Mutating a minibinder against a Sphingomonadaceae transcriptional regulator

The binder covers a patch of short helices and loops on a transcriptional regulator from Sphingomonadaceae, where nonpolar side chains lie among polar and charged ones. It is a 66-residue minibinder with three helices.

Target sequence: MAQDDQAPIAAHALQLALKAAGDNQSELARVCGCSQGAVWQMLNKPQPRLSHLYVLKVEQAYGIPRHLLRPDIYPRPIEAVQTDQVQAA

Starting binder: SEIEREAERRLDEKDDDIEANARRAQGGQPQPPAPGEKSFRERLKEQNPPAHRAAREALVRRLAAQ

Backbone model:
Amino acid sequence: MAQDDQAPIAAHALQLALKAAGDNQSELARVCGCSQGAVWQMLNKPQPRLSHLYVLKVEQAYGIPRHLLRPDIYPRPIEAVQTDQVQAA
Amino acid sequence: SEIEREAERRLDEKDDDIEANARRAQGGQPQPPAPGEKSFRERLKEQNPPAHRAAREALVRRLAAQ
Repeated sequence: MAQDDQAPIAAHALQLALKAAGDNQSELARVCGCSQGAVWQMLNKPQPRLSHLYVLKVEQAYGIPRHLLRPDIYPRPIEAVQTDQVQAA
Repeated sequence: SEIEREAERRLDEKDDDIEANARRAQGGQPQPPAPGEKSFRERLKEQNPPAHRAAREALVRRLAAQ
């Protein structure tokens, strides 16, 4: 069975954006610069996700990182616990 | 390059739902743009060029690393 870990992450991040907008699709649309219908469409797809055109605006407005909004596009930053300490001045 | 074309293709495919909705609202027949007028997709990309550019660059890097 194939697994797609990125789709649930993106759907959850879109819900976080809607929650940050006060559960108001028209307010999220205003932040994105798109129509409320476009927001409704993104929310009602089989795999909801924010369009790449609005990722930076939502990140800037609500602090939701771009790698959560579109993990299929933006890679996760490497966690700090994986550190290669070979540089010395 | 082929990686850049693939990145653009991945960024372009998800606008079909928006056009389908516009077609339904207009009675099922979308109006084509006038000669010299920008398409709906072109206008969407122009709404936020930095977001489109950032996404394309991130995809190019991801595809090049595979």

All structures here, and all verdicts on whether a mutation helps, harms or preserves binding, come from computation rather than measurement. Each mutant is built on the current lead, initially the starting design, and compared with it. Mutations are always in the binder.

The first mutant combines D17M and A55H. Binder D17 grazes target K45, while A55 rests against target H52 and I73 and makes a backbone hydrogen bond to Y74. Predicted affinity falls sharply, and no reliable complex emerges. Histidine may be too bulky for the alanine's place, although D17M could contribute.

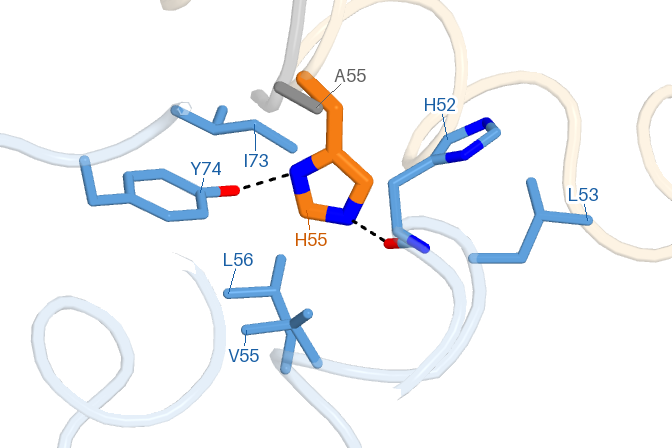
A55H beside target H52, I73 and Y74, with the old side chain gray, the new one orange and target residues blue. Here and below, any dashes link polar atoms that lie close in one sampled model; a bond that most other predictions lack is treated as absent in the text.

K45R and A51I alter a binder lysine that brushes target L53 and an alanine lying against target L53 and L56. The calculation strongly disfavors the pair and cannot place the binder with confidence. Branched isoleucine plausibly crowds the leucines.

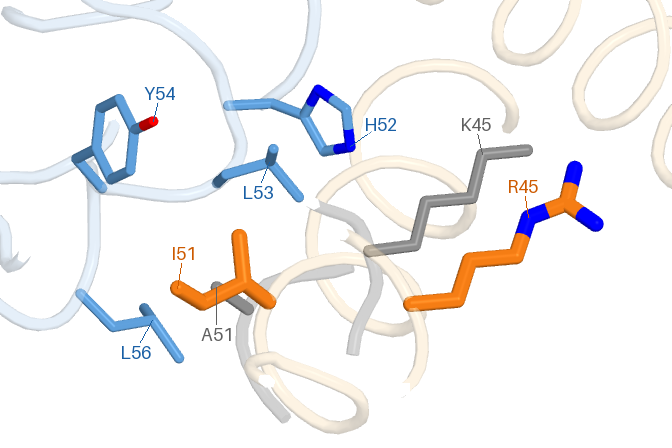
A51I and K45R near target L53 and L56.

Next come I18L and P50E. Binder I18 has no stable contact, and P50 only skims target L56. This mutant comes out ahead in the prediction and becomes the current lead. L18 now meets target Q41, and binder D15 settles against target S51, while E50 remains peripheral. Leucine's shape may suit the surface better, though either mutation could be responsible.

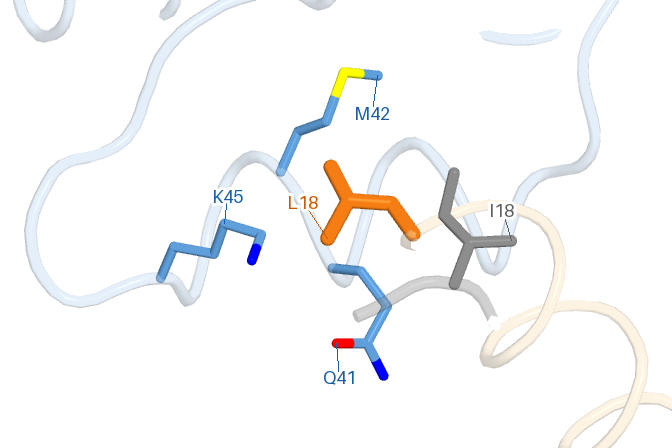
I18L with target Q41, M42 and K45.

K14D, D15L, A51G and H52N arrive together. Binder K14 lies against the like-charged target R49, D15 hydrogen-bonds to target S51 and H52, A51 touches the target leucines, and binder H52 hydrogen-bonds to target H52. Predicted affinity rises greatly, and all four are carried forward. D14 forms salt bridges with target R49 and R70 and hydrogen-bonds to target H52, against which L15 also packs, along with L53. G51 makes only light contact, and N52 keeps the histidine's hydrogen bond. Turning repulsion into attraction and adding nonpolar contact are likely causes, but their shares cannot be separated.

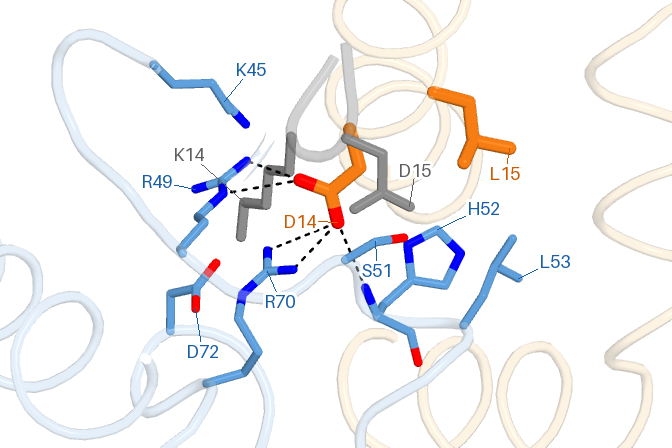
K14D and D15L among target R49, S51, H52, L53 and R70.

L18I, L59P and R61H follow. Binder L18 now rests on target A38, L59 lightly touches target D72 and I73, and R61 has no regular partner. The mutant is far inferior by the score, with no dependable docking. Proline probably disrupts the third helix.

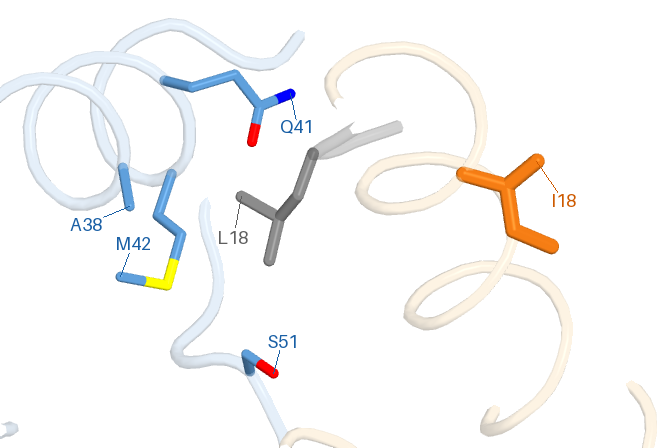
L18I near target A38, Q41 and M42.

D14N, A55V and R61S change the aspartate bridging the target arginines, the alanine against target H52 and I73, and the unengaged binder R61. The set is predicted to be severely damaging, and the binding mode becomes uncertain. Neutral asparagine cannot form salt bridges, and valine may be too large.

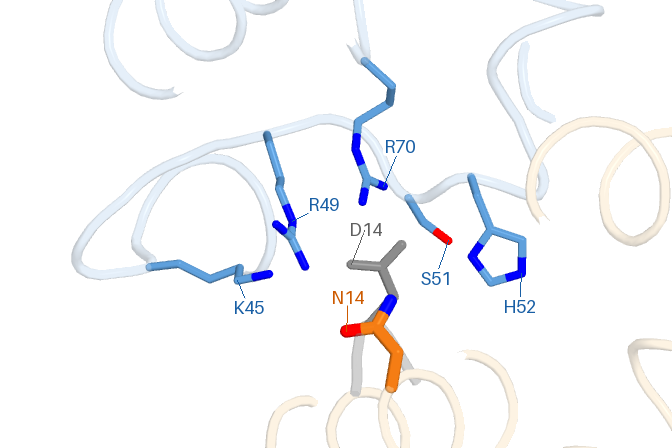
D14N beside target R49, H52 and R70.

D14F and L18T replace the same aspartate and the leucine on target A38. Predicted affinity drops steeply, leaving no trustworthy structure. Phenylalanine offers the arginines no countercharge, a likely cost even without the threonine.

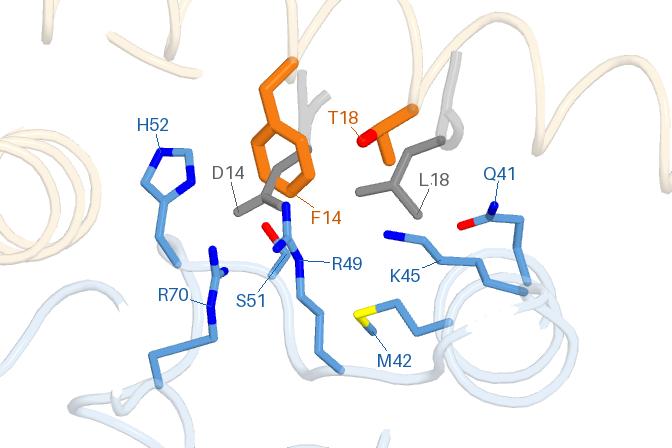
D14F and L18T with target Q41, R49, H52 and R70.

In L18F, N21Q and N48D, the original residues touch target A38, Q41, and L53 and Y54, respectively; binder N48 also hydrogen-bonds to target K57. The mutant finishes far behind in the prediction. F18 adds contact with target M42, Q21 reaches target K45, and D48 forms a salt bridge with K57 but leaves L53 and Y54. That lost packing may matter more than the additions.

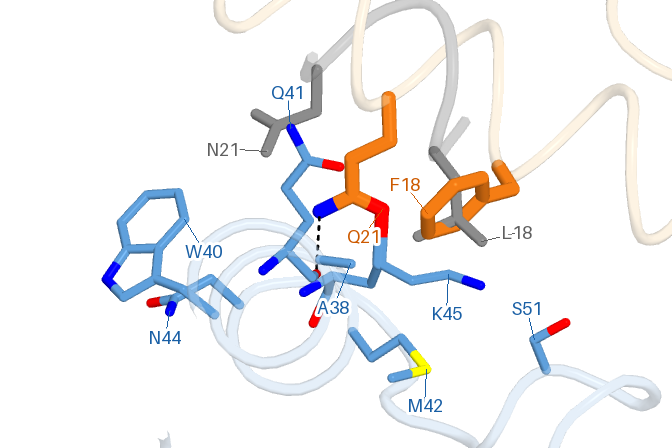
L18F and N21Q near target A38, Q41, M42 and K45.

L15E, N21E and A55V affect binder contacts with target H52 and L53, with Q41, and with H52 and I73, respectively. The calculation heavily disfavors them and finds no convincing arrangement. A charge against target L53 and added bulk at binder position 55 are both suspects.

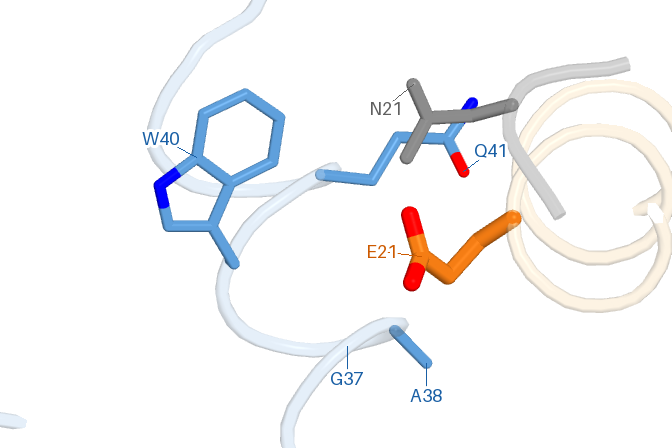
N21E beside target G37 and Q41.

D17E and L18D modify an aspartate now salt-bridged to target K45 and the leucine on target A38. Predicted affinity falls. E17 holds no lasting contact, and D18 only brushes target S51, L53 and Y54. Keeping a charge evidently need not keep a salt bridge when side-chain length and a neighbor change.

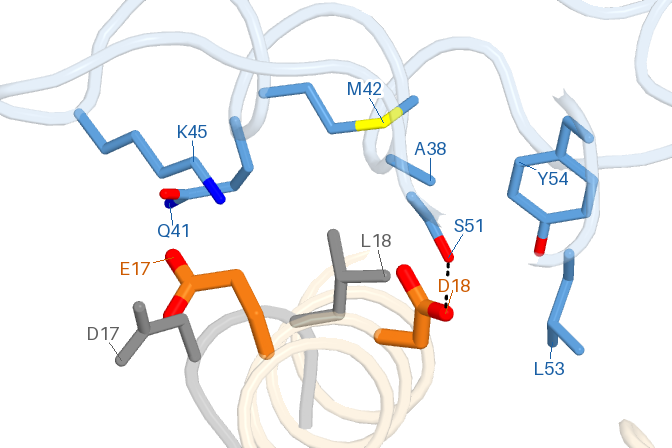
L18D and D17E with target A38, K45, L53 and Y54.

N21Y and A55Q enlarge the binder residues on target Q41 and on target H52 and I73. The result is much inferior by the score, and the binder's placement is unresolved. Crowding at position 55 is again plausible.

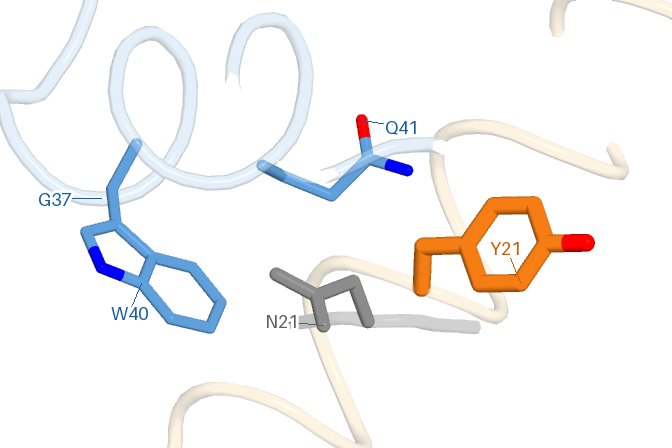
N21Y near target G37, W40 and Q41.

G51A, N52H and A54E change a glycine skimming the target leucines, an asparagine hydrogen-bonded to target H52, and an alanine on target L56. They are predicted to be very damaging, with no reliable complex. The first two restore starting residues, which may no longer fit alongside binder D14 and L15.

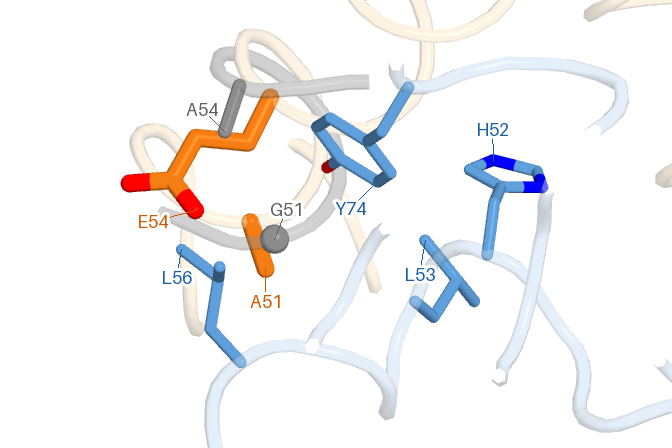
A54E and G51A near target L53, L56 and Y74.

Now consider A58S and R62L. Binder A58 lies on target I73 and Y74, and R62 hydrogen-bonds to the backbone of target P71 and D72. Predicted affinity plunges, and the model settles on no clear position. Leucine's side chain cannot donate those bonds, and serine may suit the nonpolar contact poorly.

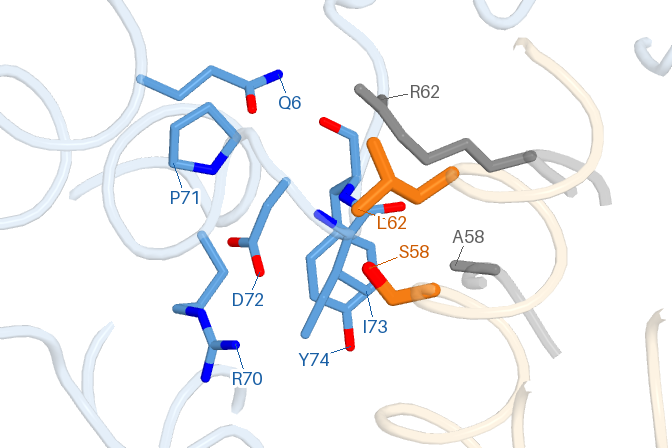
R62L and A58S along target P71, D72, I73 and Y74.

L11N and L18Q put amides in place of leucines touching target H52 and I73, and target A38. The calculation disfavors this mutant. N11 retains only H52, and Q18 just grazes target Y54. Small gains at binder N21 and L59 apparently do not repay the lost hydrophobic packing.

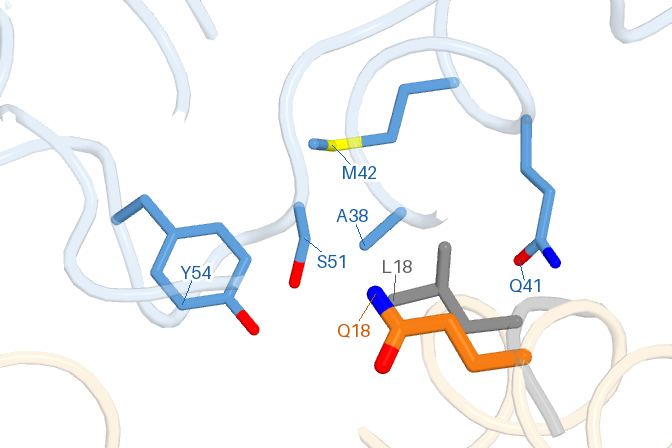
L18Q with target A38, Q41 and Y54.

Another mutant carries R10I, N21E and A54E. Binder R10 has no consistent contact, N21 touches target Q41, and A54 touches target L56. The combination is predicted to be advantageous and becomes the current lead. E21 adds contact with target G37, E54 stays on L56, and I10 remains unengaged, while binder N52 loses its hydrogen bond. These contacts explain little, although extra negative charge may complement the basic surface. Both glutamates appeared in earlier losing mutants, whose other mutations now look the likelier culprits.

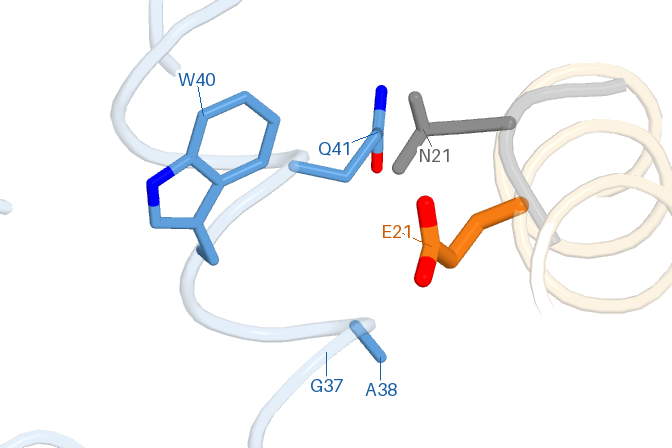
N21E against target G37 and Q41.

G51A and R62V replace the lightly touching glycine and the arginine that binds the target backbone and now also forms a salt bridge with target E79. Predicted affinity declines. A51 packs against target L53 and L56, and V62 against target P75, but these contacts probably cannot replace the arginine's polar bonds.

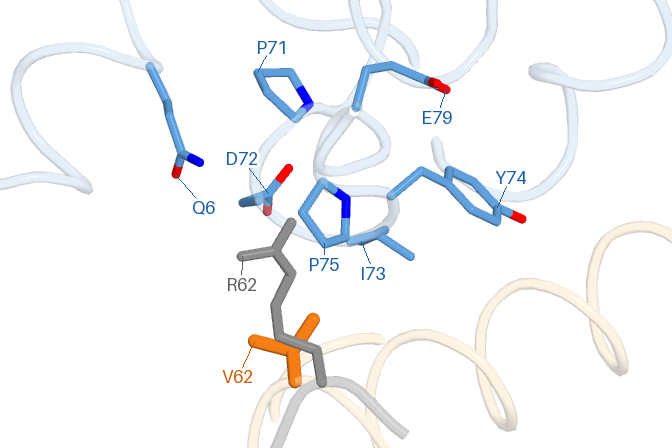
R62V near target P71, D72, P75 and E79.

L11F and L59Q alter leucines resting on target H52 and I73, respectively. The mutant comes out far behind in the prediction. F11 reaches both residues, but Q59 hardly touches the target, binder L15 leaves target L53, and binder R62 releases target D72. The larger ring or the polar glutamine may shift the binder.

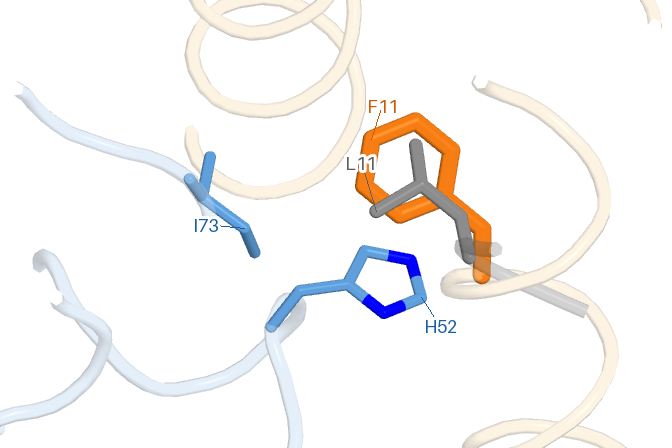
L11F beside target H52 and I73.

E21P, N48V, A55S and L59E remove side chains contacting target G37 and Q41; L53, Y54 and K57; H52 and I73; and I73, respectively. They are strongly disfavored by the calculation, which yields no credible docking. A helical proline, a lost hydrogen bond or a charge beside I73 could each be responsible.

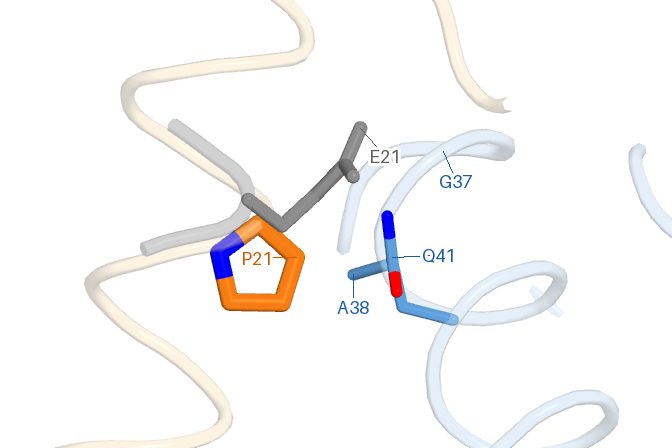
E21P near target G37, A38 and Q41.

L15E and E54S replace the leucine on target H52 and L53 and the glutamate on target L56. Predicted affinity falls markedly. S54 keeps L56 and gains a hydrogen bond to target Y74, whereas E15 loses L53. Both mutants containing L15E fare badly, suggesting that this site needs a nonpolar residue.

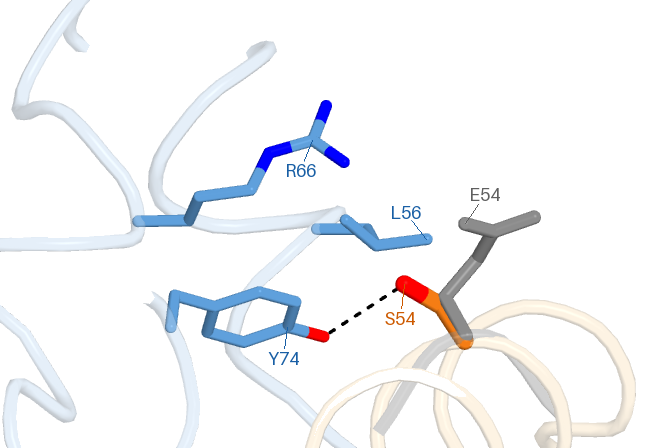
E54S with target L56, R66 and Y74.

The best design overall is the lead reached with R10I, N21E and A54E, which also retains I18L, P50E, K14D, D15L, A51G and H52N. Its modelled interface is confident, and it is predicted to bind far better than the start.

Final binder: SEIEREAERILDEDLDDLEAEARRAQGGQPQPPAPGEKSFRERLKEQNPEGNREAREALVRRLAAQ

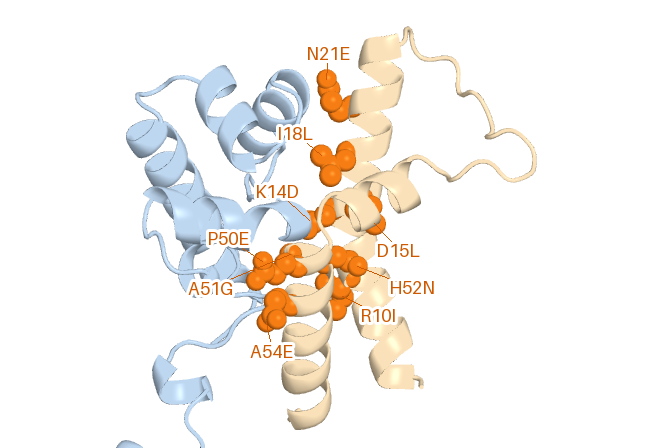
The final complex, with the target pale blue, the binder pale orange and side chains that differ from the start as orange spheres.

Because every mutant combines mutations, individual preferences remain inferences. The predictions favor acidic residues along the binder's first helix: D14 between target R49 and R70, supported by E13 at target R49 and D17 at target K45. They favor leucines at binder positions 11, 15, 18 and 59, covering target H52, L53, Y54 and I73, with binder L44 also on L53. Binder N48 bonds to target K57, and R62 holds the backbone of target P71 and D72 and the side chain of E79. Close approaches appear to suit small residues, namely binder G51, A55 and A58, while positions 21 and 54 accommodate glutamate. The predictions argue against losing the negative charge at binder position 14, enlarging A55, replacing R62 with a nonpolar residue, making the contacting leucines polar, or putting proline within the contacting helices.